# Shaping a nanobody against a bacterial quinol monooxygenase

The target is a bacterial quinol monooxygenase. Its binding site spans a helical surface of aromatic and charged side chains, a short loop and neighboring β-strands.

Target sequence: MKKETIFNLAILEAKAGQQDQLRDALRALVPFTRQEAGCLDYTLFELADKPGTFYMRESFRDQAALDAHFRMPYFKAFEKRFDELLARPLQLVGLKEVP

The binder is a 126-residue nanobody with three binding loops, CDR1 to CDR3.

Starting sequence: EVQLVESGGGLVQPGGSLRLSCAASGRTLSSFSSAWYRQAPGKGRELVAGINQSGNTVYADSVKGRFTISRDNAKNTLYLQMNSLRPEDTAVYYCAASRLYAVSRRGFYPDYMAYWGQGTLVTVSS

Here is the predicted structure of the unmutated complex.
Amino acid sequence: MKKETIFNLAILEAKAGQQDQLRDALRALVPFTRQEAGCLDYTLFELADKPGTFYMRESFRDQAALDAHFRMPYFKAFEKRFDELLARPLQLVGLKEVP
Amino acid sequence: EVQLVESGGGLVQPGGSLRLSCAASGRTLSSFSSAWYRQAPGKGRELVAGINQSGNTVYADSVKGRFTISRDNAKNTLYLQMNSLRPEDTAVYYCAASRLYAVSRRGFYPDYMAYWGQGTLVTVSS
Repeated sequence: MKKETIFNLAILEAKAGQQDQLRDALRALVPFTRQEAGCLDYTLFELADKPGTFYMRESFRDQAALDAHFRMPYFKAFEKRFDELLARPLQLVGLKEVP
Repeated sequence: EVQLVESGGGLVQPGGSLRLSCAASGRTLSSFSSAWYRQAPGKGRELVAGINQSGNTVYADSVKGRFTISRDNAKNTLYLQMNSLRPEDTAVYYCAASRLYAVSRRGFYPDYMAYWGQGTLVTVSS
């Protein structure tokens, strides 16, 4: 089984009127996610020129670690709010590190 | 990049069953929202069933209770178990995957899919 670090950029855009709620929900994920044994980076950014649009820069030890993250109760609770909070589906952009 | 290859289609009598498989290579399917679509002659492509990264599933009303989508992460394969088949289920079935994290049918619009298989024909006929 090949173990390879997973690098993602998650892109989240709030529905009109939900910018603060999305920001709060994403902020709440950060400390829990950073405590996961397989999480190597989980850093939240808001676009400077487009408030209400957020990037989560994330990396996980391997695919199993990322799969485990998606199953966490706090992530499942956030997932249930996607239709309430997001203007469009969350986009996960896979990245390769360029050393 | 993900390559998707469907198999398991064929001719079956009404009331019969088929299991479709979609073998993925290049990337693991658990990183994607993935789904089965179908296209009957002269019609548009429609969602049959979808499964997201966390395992949540959605179904078209017309197949709910008869079809089951599942994913085997170890085999990197998406399945569609099709029971109680009807003539109106006749179509080319496509496997597809999206970089989006879908949570409802609206997240599975065909235009969101980045990768498509070539399709497998299912014919339900006496």

Residues are numbered sequentially along each chain, not by an antibody scheme. All structures and binding effects here are computed rather than measured. Each variant is made from and compared with the template, the best design so far, beginning with the starting sequence.

## Q53F, V103K and S104N

The binder's Gln53 rests on target Phe70, Val103 lies against target Glu79 and Phe82, and Ser104 grazes target Asp83. How does this variant stack up against the template on binding?

It is predicted to fall far behind, with no reliable placement on the target. Lysine may suit the spot beside Phe82 poorly, but any of the three mutations could be responsible.

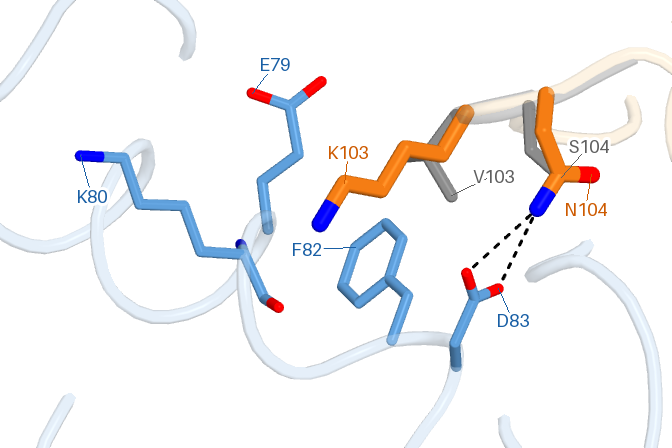
V103K and S104N near target Glu79, Phe82 and Asp83, with old side chains gray, new ones orange and target residues blue. Throughout, dashed lines are the polar contacts of just the one model drawn; only those that persist from model to model count as bonds in the text.

## T28L

Thr28, in CDR1, leans on target Gln63. What consequence does T28L have for binding?

Predicted binding becomes weaker. Leu28 finds no lasting contact, and the binder's Ser30 and Ser31 lose their hydrogen bonds to Gln63, with Ser30 also releasing target Asp67. Threonine probably helps position this loop.

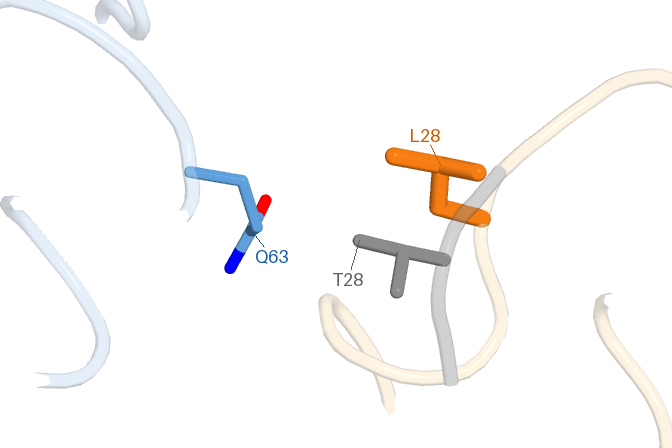
T28L beside target Gln63.

## T28N

Asparagine now replaces the same threonine against target Gln63. Would this variant bind more weakly than the template, or more strongly?

More weakly, the prediction says. Asn28 has no steady partner, and binder Ser30, Ser31 and Asn52 lose hydrogen bonds to target Asp67, Gln63 and Glu79, respectively. Since both a nonpolar and a polar replacement fall short, threonine's compact, branched shape may be what matters.

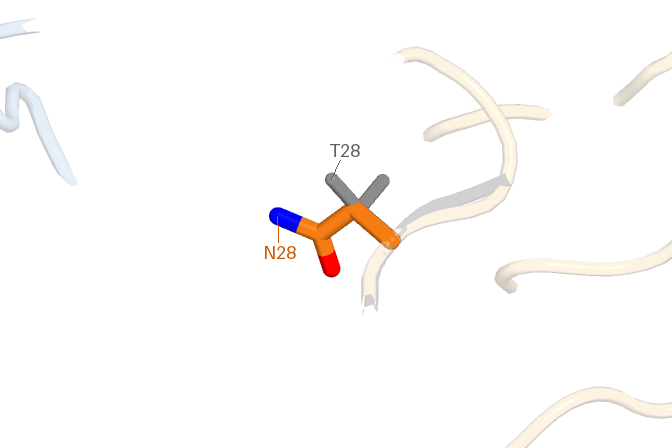
T28N, with the old binder laid onto the new pose and no target residue close enough to draw.

## S30G, S31N and R106D

Binder Ser30 and Ser31 hydrogen-bond to target Gln63, and Ser30 also to target Asp67. In CDR3, Arg106 forms a salt bridge with target Asp83. Do these mutations confer improved recognition?

No, modelled recognition worsens. Gly30 only skims the surface and the salt bridge disappears, although binder Asn31 and Asn73 gain hydrogen bonds to target Asn8 and Asp67, respectively. The lost hydroxyl or the charge reversal near Asp83 may outweigh those gains.

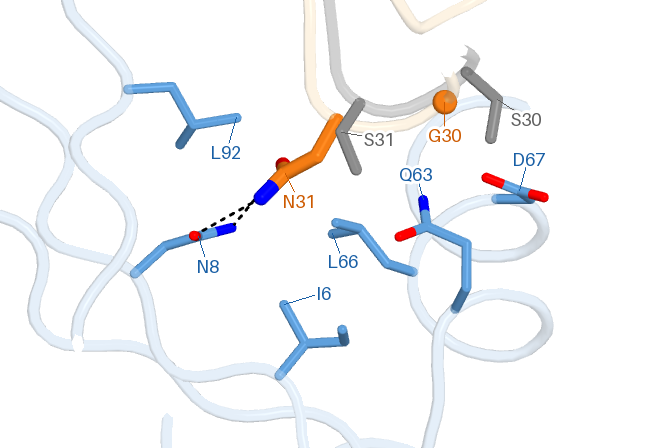
S31N and S30G among target Asn8, Gln63, Leu66 and Asp67.

## S104A

The binder's Ser104 only brushes target Asp83. Does removing its hydroxyl impair binding?

Yes, computed binding is impaired. Ala104 makes no consistent contact, but so faint a loss does not readily explain the result.

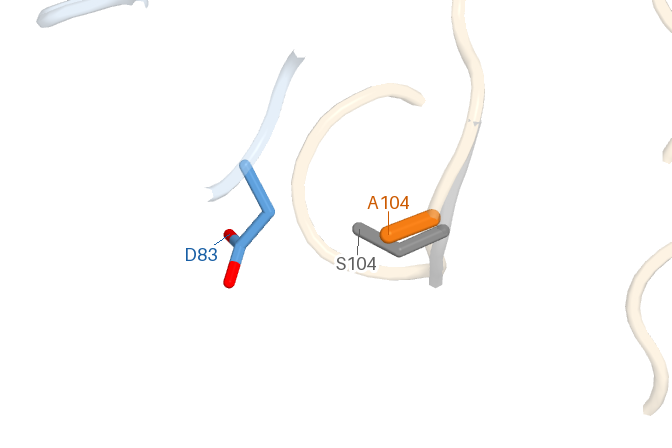
S104A beside target Asp83.

## S54I, L100Y and Y101V

Binder Ser54 touches target Phe70 and hydrogen-bonds to Lys76 and Glu79. Binder Leu100 covers target Pro89 and Gln91, while its neighbor Tyr101 nestles among target Phe70, Phe75, Glu79, Phe82 and Leu90. Where does this variant stand against the template?

Far behind in predicted binding, and without a dependable pose. Valine probably underfills the aromatic pocket and isoleucine cannot make serine's side-chain hydrogen bonds, though their effects are not separated here.

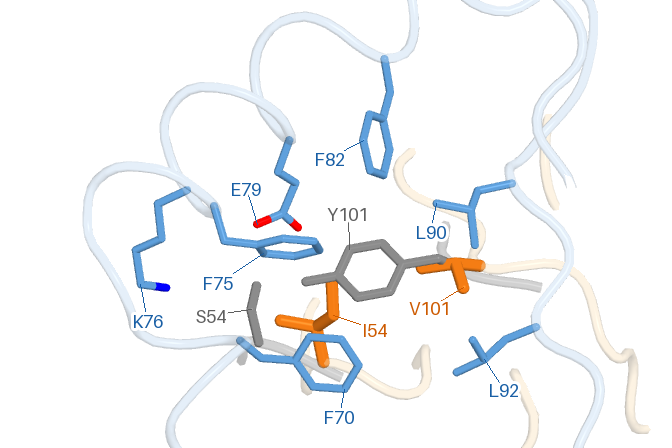
Y101V and S54I with target Phe70, Phe75, Lys76, Glu79 and Phe82.

## S54M

This mutation changes only binder Ser54, the partner of target Phe70, Lys76 and Glu79. What does it do to binding?

Binding is predicted to become much weaker, and no convincing complex forms. Methionine is longer and has no hydroxyl, which suggests that this spot needs a small hydrogen-bonding side chain.

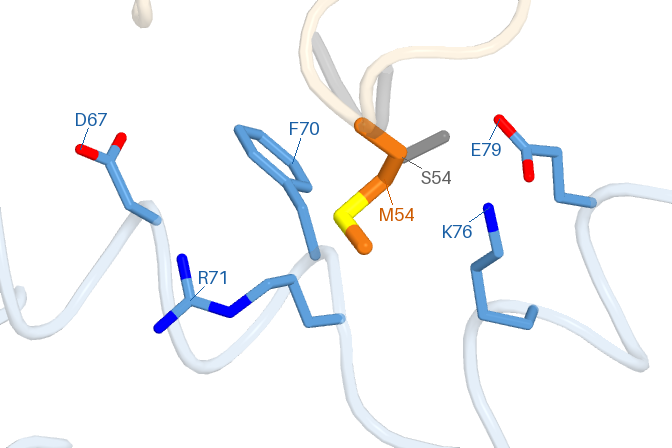
S54M laid onto the earlier design's pose, near target Phe70, Lys76 and Glu79.

## N56R

Asn56, in CDR2, just reaches target Glu79. Would an arginine here make binding weaker or stronger?

Probably neither, as the predictions are roughly equal, and the template stays. Arg56 does form a salt bridge with Glu79, but the cost of shedding water and immobilizing a long side chain may cancel the benefit.

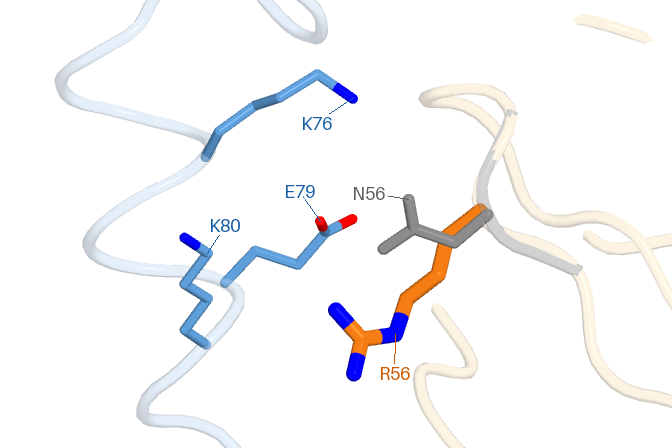
N56R near target Lys76, Glu79 and Lys80.

## R99E, L100F and Y101F

Binder Arg99 and Tyr101 pair backbone to backbone with target Leu92 and Leu90, while Leu100, between them, lies on target Pro89 and Gln91. Tyr101 also fills the aromatic pocket and hydrogen-bonds to target Glu79. Does this variant recognize the target better?

Yes, predicted recognition improves, and it becomes the template. The backbone pairing survives, and both phenylalanines keep their predecessors' packing partners. The bond from position 101 to Glu79 goes, but binder Ser54 gains a backbone hydrogen bond to target Lys76, and binder Tyr112 settles on Pro89. Plain aromatic rings may suit these largely nonpolar surfaces, although no single mutation can take the credit.

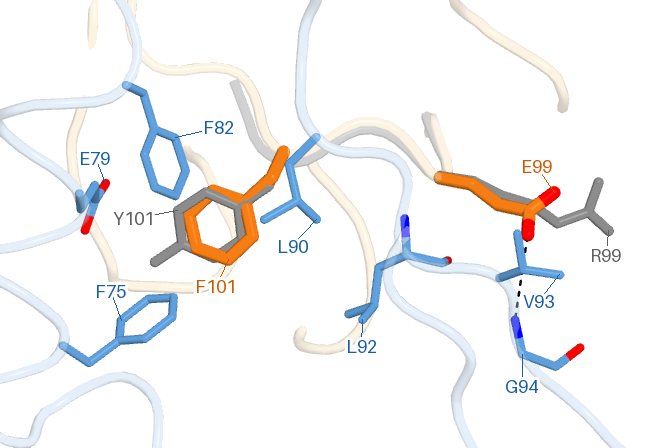
Y101F and R99E with target Phe75, Glu79, Phe82, Leu90 and Leu92.

## A102L

Ala102, in CDR3, has no regular contact with the target. Does enlarging it to leucine impair binding?

No, it improves modelled binding and is carried forward. Leu102 reaches target Pro89, probably extending the hydrophobic patch that binder Phe100 and Tyr112 form there.

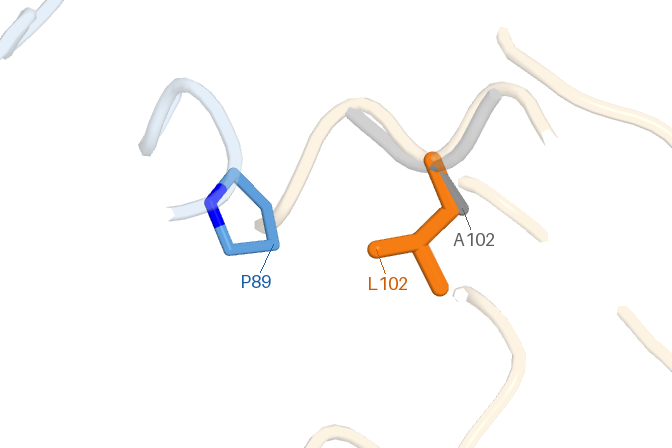
A102L beside target Pro89.

## S54T, L102G and S104H

Binder Ser54 engages target Phe70, Lys76 and Glu79, Leu102 sits on target Pro89, and Ser104 grazes target Asp83. How does this variant compare with the template?

It trails in predicted binding. Thr54 keeps a hydrogen bond to Glu79 but not to Lys76, and Gly102 leaves Pro89. His104 bonds to Asp83 and binder Glu99 to the backbone of target Gly94, yet binder Phe101 and Val103 slip off Glu79. The lost packing plausibly costs more than the new bonds return.

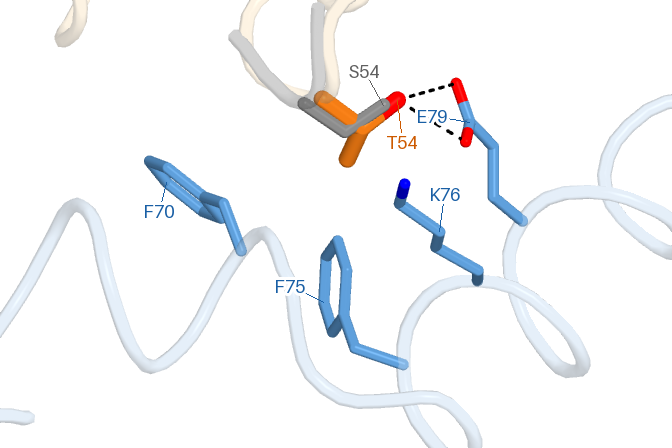
S54T among target Phe70, Phe75, Lys76 and Glu79.

## S54F, E99L and F101W

Binder Ser54 bonds to target Lys76 and Glu79, Glu99 pairs with the backbone of target Leu92, and binder Phe101 occupies the aromatic pocket. What consequence do these mutations have?

Computed binding becomes far weaker, with no trustworthy pose. Bulk at position 54 could be enough, judging from S54M, so this says little about tryptophan in the pocket.

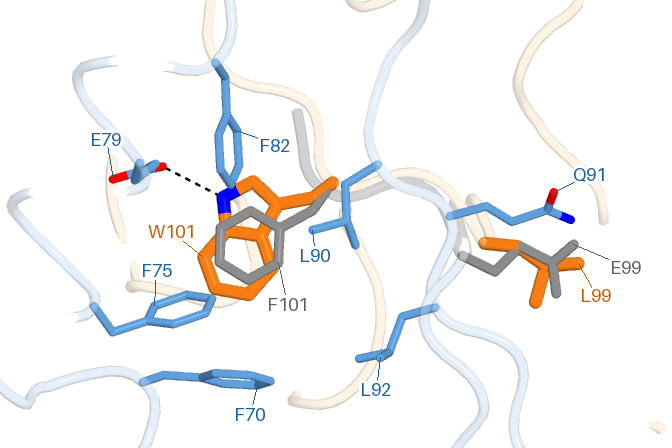
F101W and E99L with target Phe70, Phe75, Phe82, Leu90 and Leu92.

## S34M, V103T and Y109S

Binder Val103 lies against target Glu79 and Phe82, whereas binder Ser34 and Tyr109 have no persistent target contact. Would this variant bind more weakly or more strongly?

More strongly, by prediction, and it becomes the template. Thr103 keeps valine's partners, while Met34 and Ser109 stay off the target. Binder Ser31 switches its hydrogen bond from target Gln63 to Asn8, and binder Gln53 and Asn73 gain packing on target Leu92 and Asp67, respectively. Threonine may suit a half-polar spot, or the other mutations may reposition the loops indirectly.

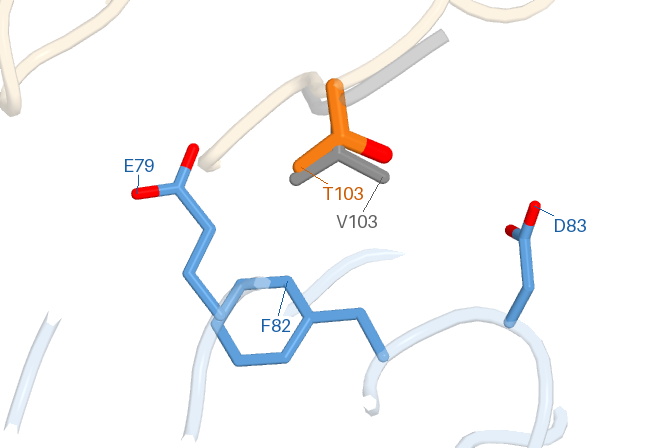
V103T near target Glu79, Phe82 and Asp83.

## N56R, E99L and D111E

In this template, Asn56 hydrogen-bonds to target Glu79, Glu99 pairs with target Leu92, and binder Asp111 has no steady partner on the target. Do these mutations improve recognition?

No, predicted recognition worsens greatly. Leu99 keeps the backbone pairing and Glu111 remains unengaged, but Arg56 now hardly reaches Glu79. Binder Ser31 returns to target Gln63, Ser54 loses its bond to target Lys76, and Asn73 stops packing on target Asp67. These scattered changes suggest a shifted fit, with no clear single cause.

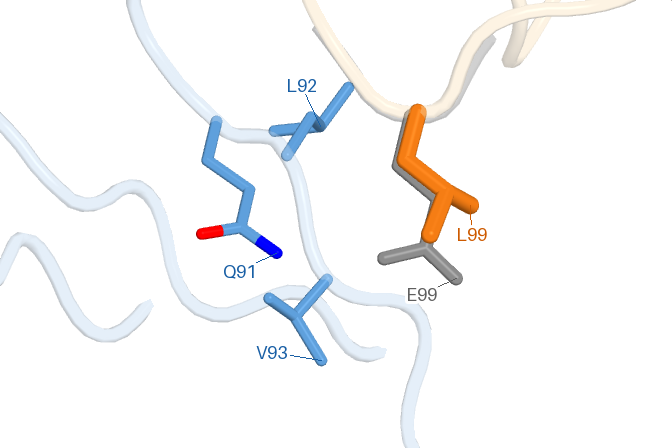
E99L alongside target Gln91, Leu92 and Val93.

## N56Y

Tyrosine replaces binder Asn56, which hydrogen-bonds to target Glu79. Does this impair binding?

No, modelled binding is left about intact, and the template is retained. Tyr56 merely brushes Glu79, so that hydrogen bond appears dispensable.

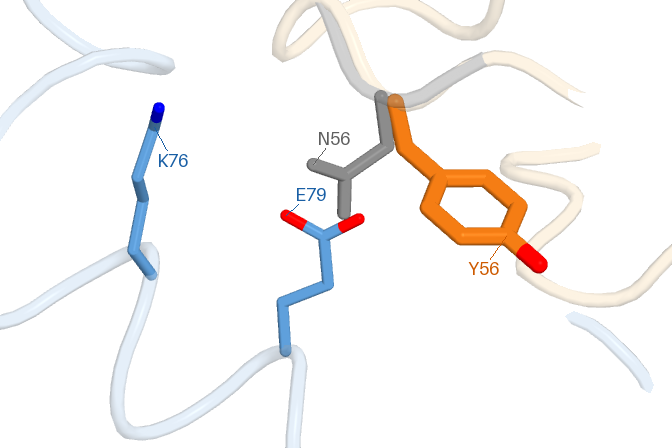
N56Y near target Lys76 and Glu79.

## S54G, F100Y and F101Y

Binder Ser54 contacts target Phe70, Lys76 and Glu79, Phe100 covers target Pro89 and Gln91, and binder Phe101 fills the pocket. How does this variant stack up against the template?

It is predicted to be far behind. Both tyrosines keep the packing and Tyr101 bonds to Glu79, but Gly54 retains only the backbone bond to Lys76. Binder Asn56 gains a bond to Lys76, while Ser31 loses its bond to target Asn8 and Asn73 its packing on target Asp67. The missing serine side chain is a likely cause, though the added hydroxyls may contribute.

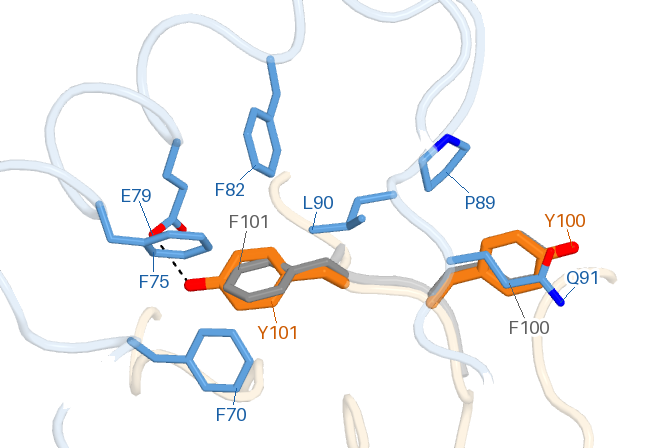
F101Y and F100Y with target Phe70, Phe75, Glu79, Phe82, Pro89 and Gln91.

## R27L, S54E and Y112T

Binder Arg27 skims target Asn8 and Gly94, Ser54 bonds to target Lys76 and Glu79, and Tyr112 rests on target Pro89. What happens to binding when all three change?

It is expected to become far weaker, and no credible pose emerges. Glu54 may crowd its site and repel Glu79, while the smaller Thr112 may fall short of Pro89.

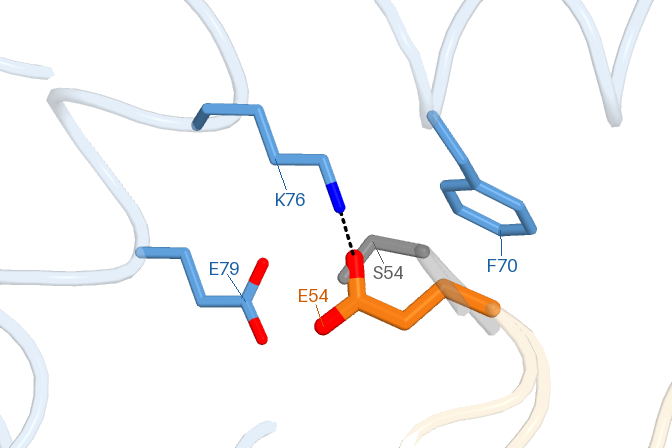
S54E near target Phe70, Lys76 and Glu79.

## What this target wants from a binder

The best design carries S34M, R99E, L100F, Y101F, A102L, V103T and Y109S. It is predicted to bind far better than the start, with a confidently modelled interface.

Final sequence: EVQLVESGGGLVQPGGSLRLSCAASGRTLSSFSMAWYRQAPGKGRELVAGINQSGNTVYADSVKGRFTISRDNAKNTLYLQMNSLRPEDTAVYYCAASEFFLTSRRGFSPDYMAYWGQGTLVTVSS

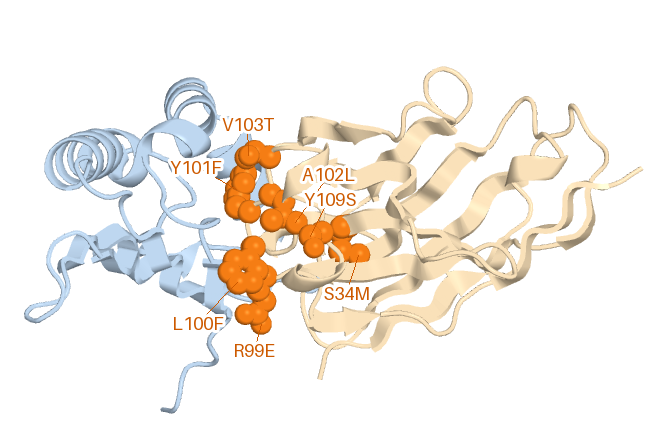
The final complex, with the target pale blue, the binder pale orange and side chains that differ from the start as orange spheres.

The predictions favor a CDR3 that pairs its backbone with target Leu92 and Leu90 through positions 99 and 101, and sets Phe101 into the pocket lined by target Phe70, Phe75 and Phe82. They also favor hydrophobic or aromatic side chains around target Pro89, supplied by binder Phe100, Leu102 and Tyr112, and a compact residue such as Thr103 against target Glu79 and Phe82.

In the other loops, small polar side chains fare best. Binder Ser54 joins Asn52 in bonding to target Glu79. Binder Thr28, which ends up against target Ile6, appears to support Ser30 and Ser31 as they bond to target Asp67 and Asn8. Binder position 56 is more forgiving, accepting arginine or tyrosine as single mutations without gain.

Above all, the predictions argue against replacing Ser54: every variant that does so falls behind, although only methionine is tested alone. They also disfavor leucine or asparagine at binder position 28, alanine at 104, and giving up established packing in exchange for extra hydrogen bonds.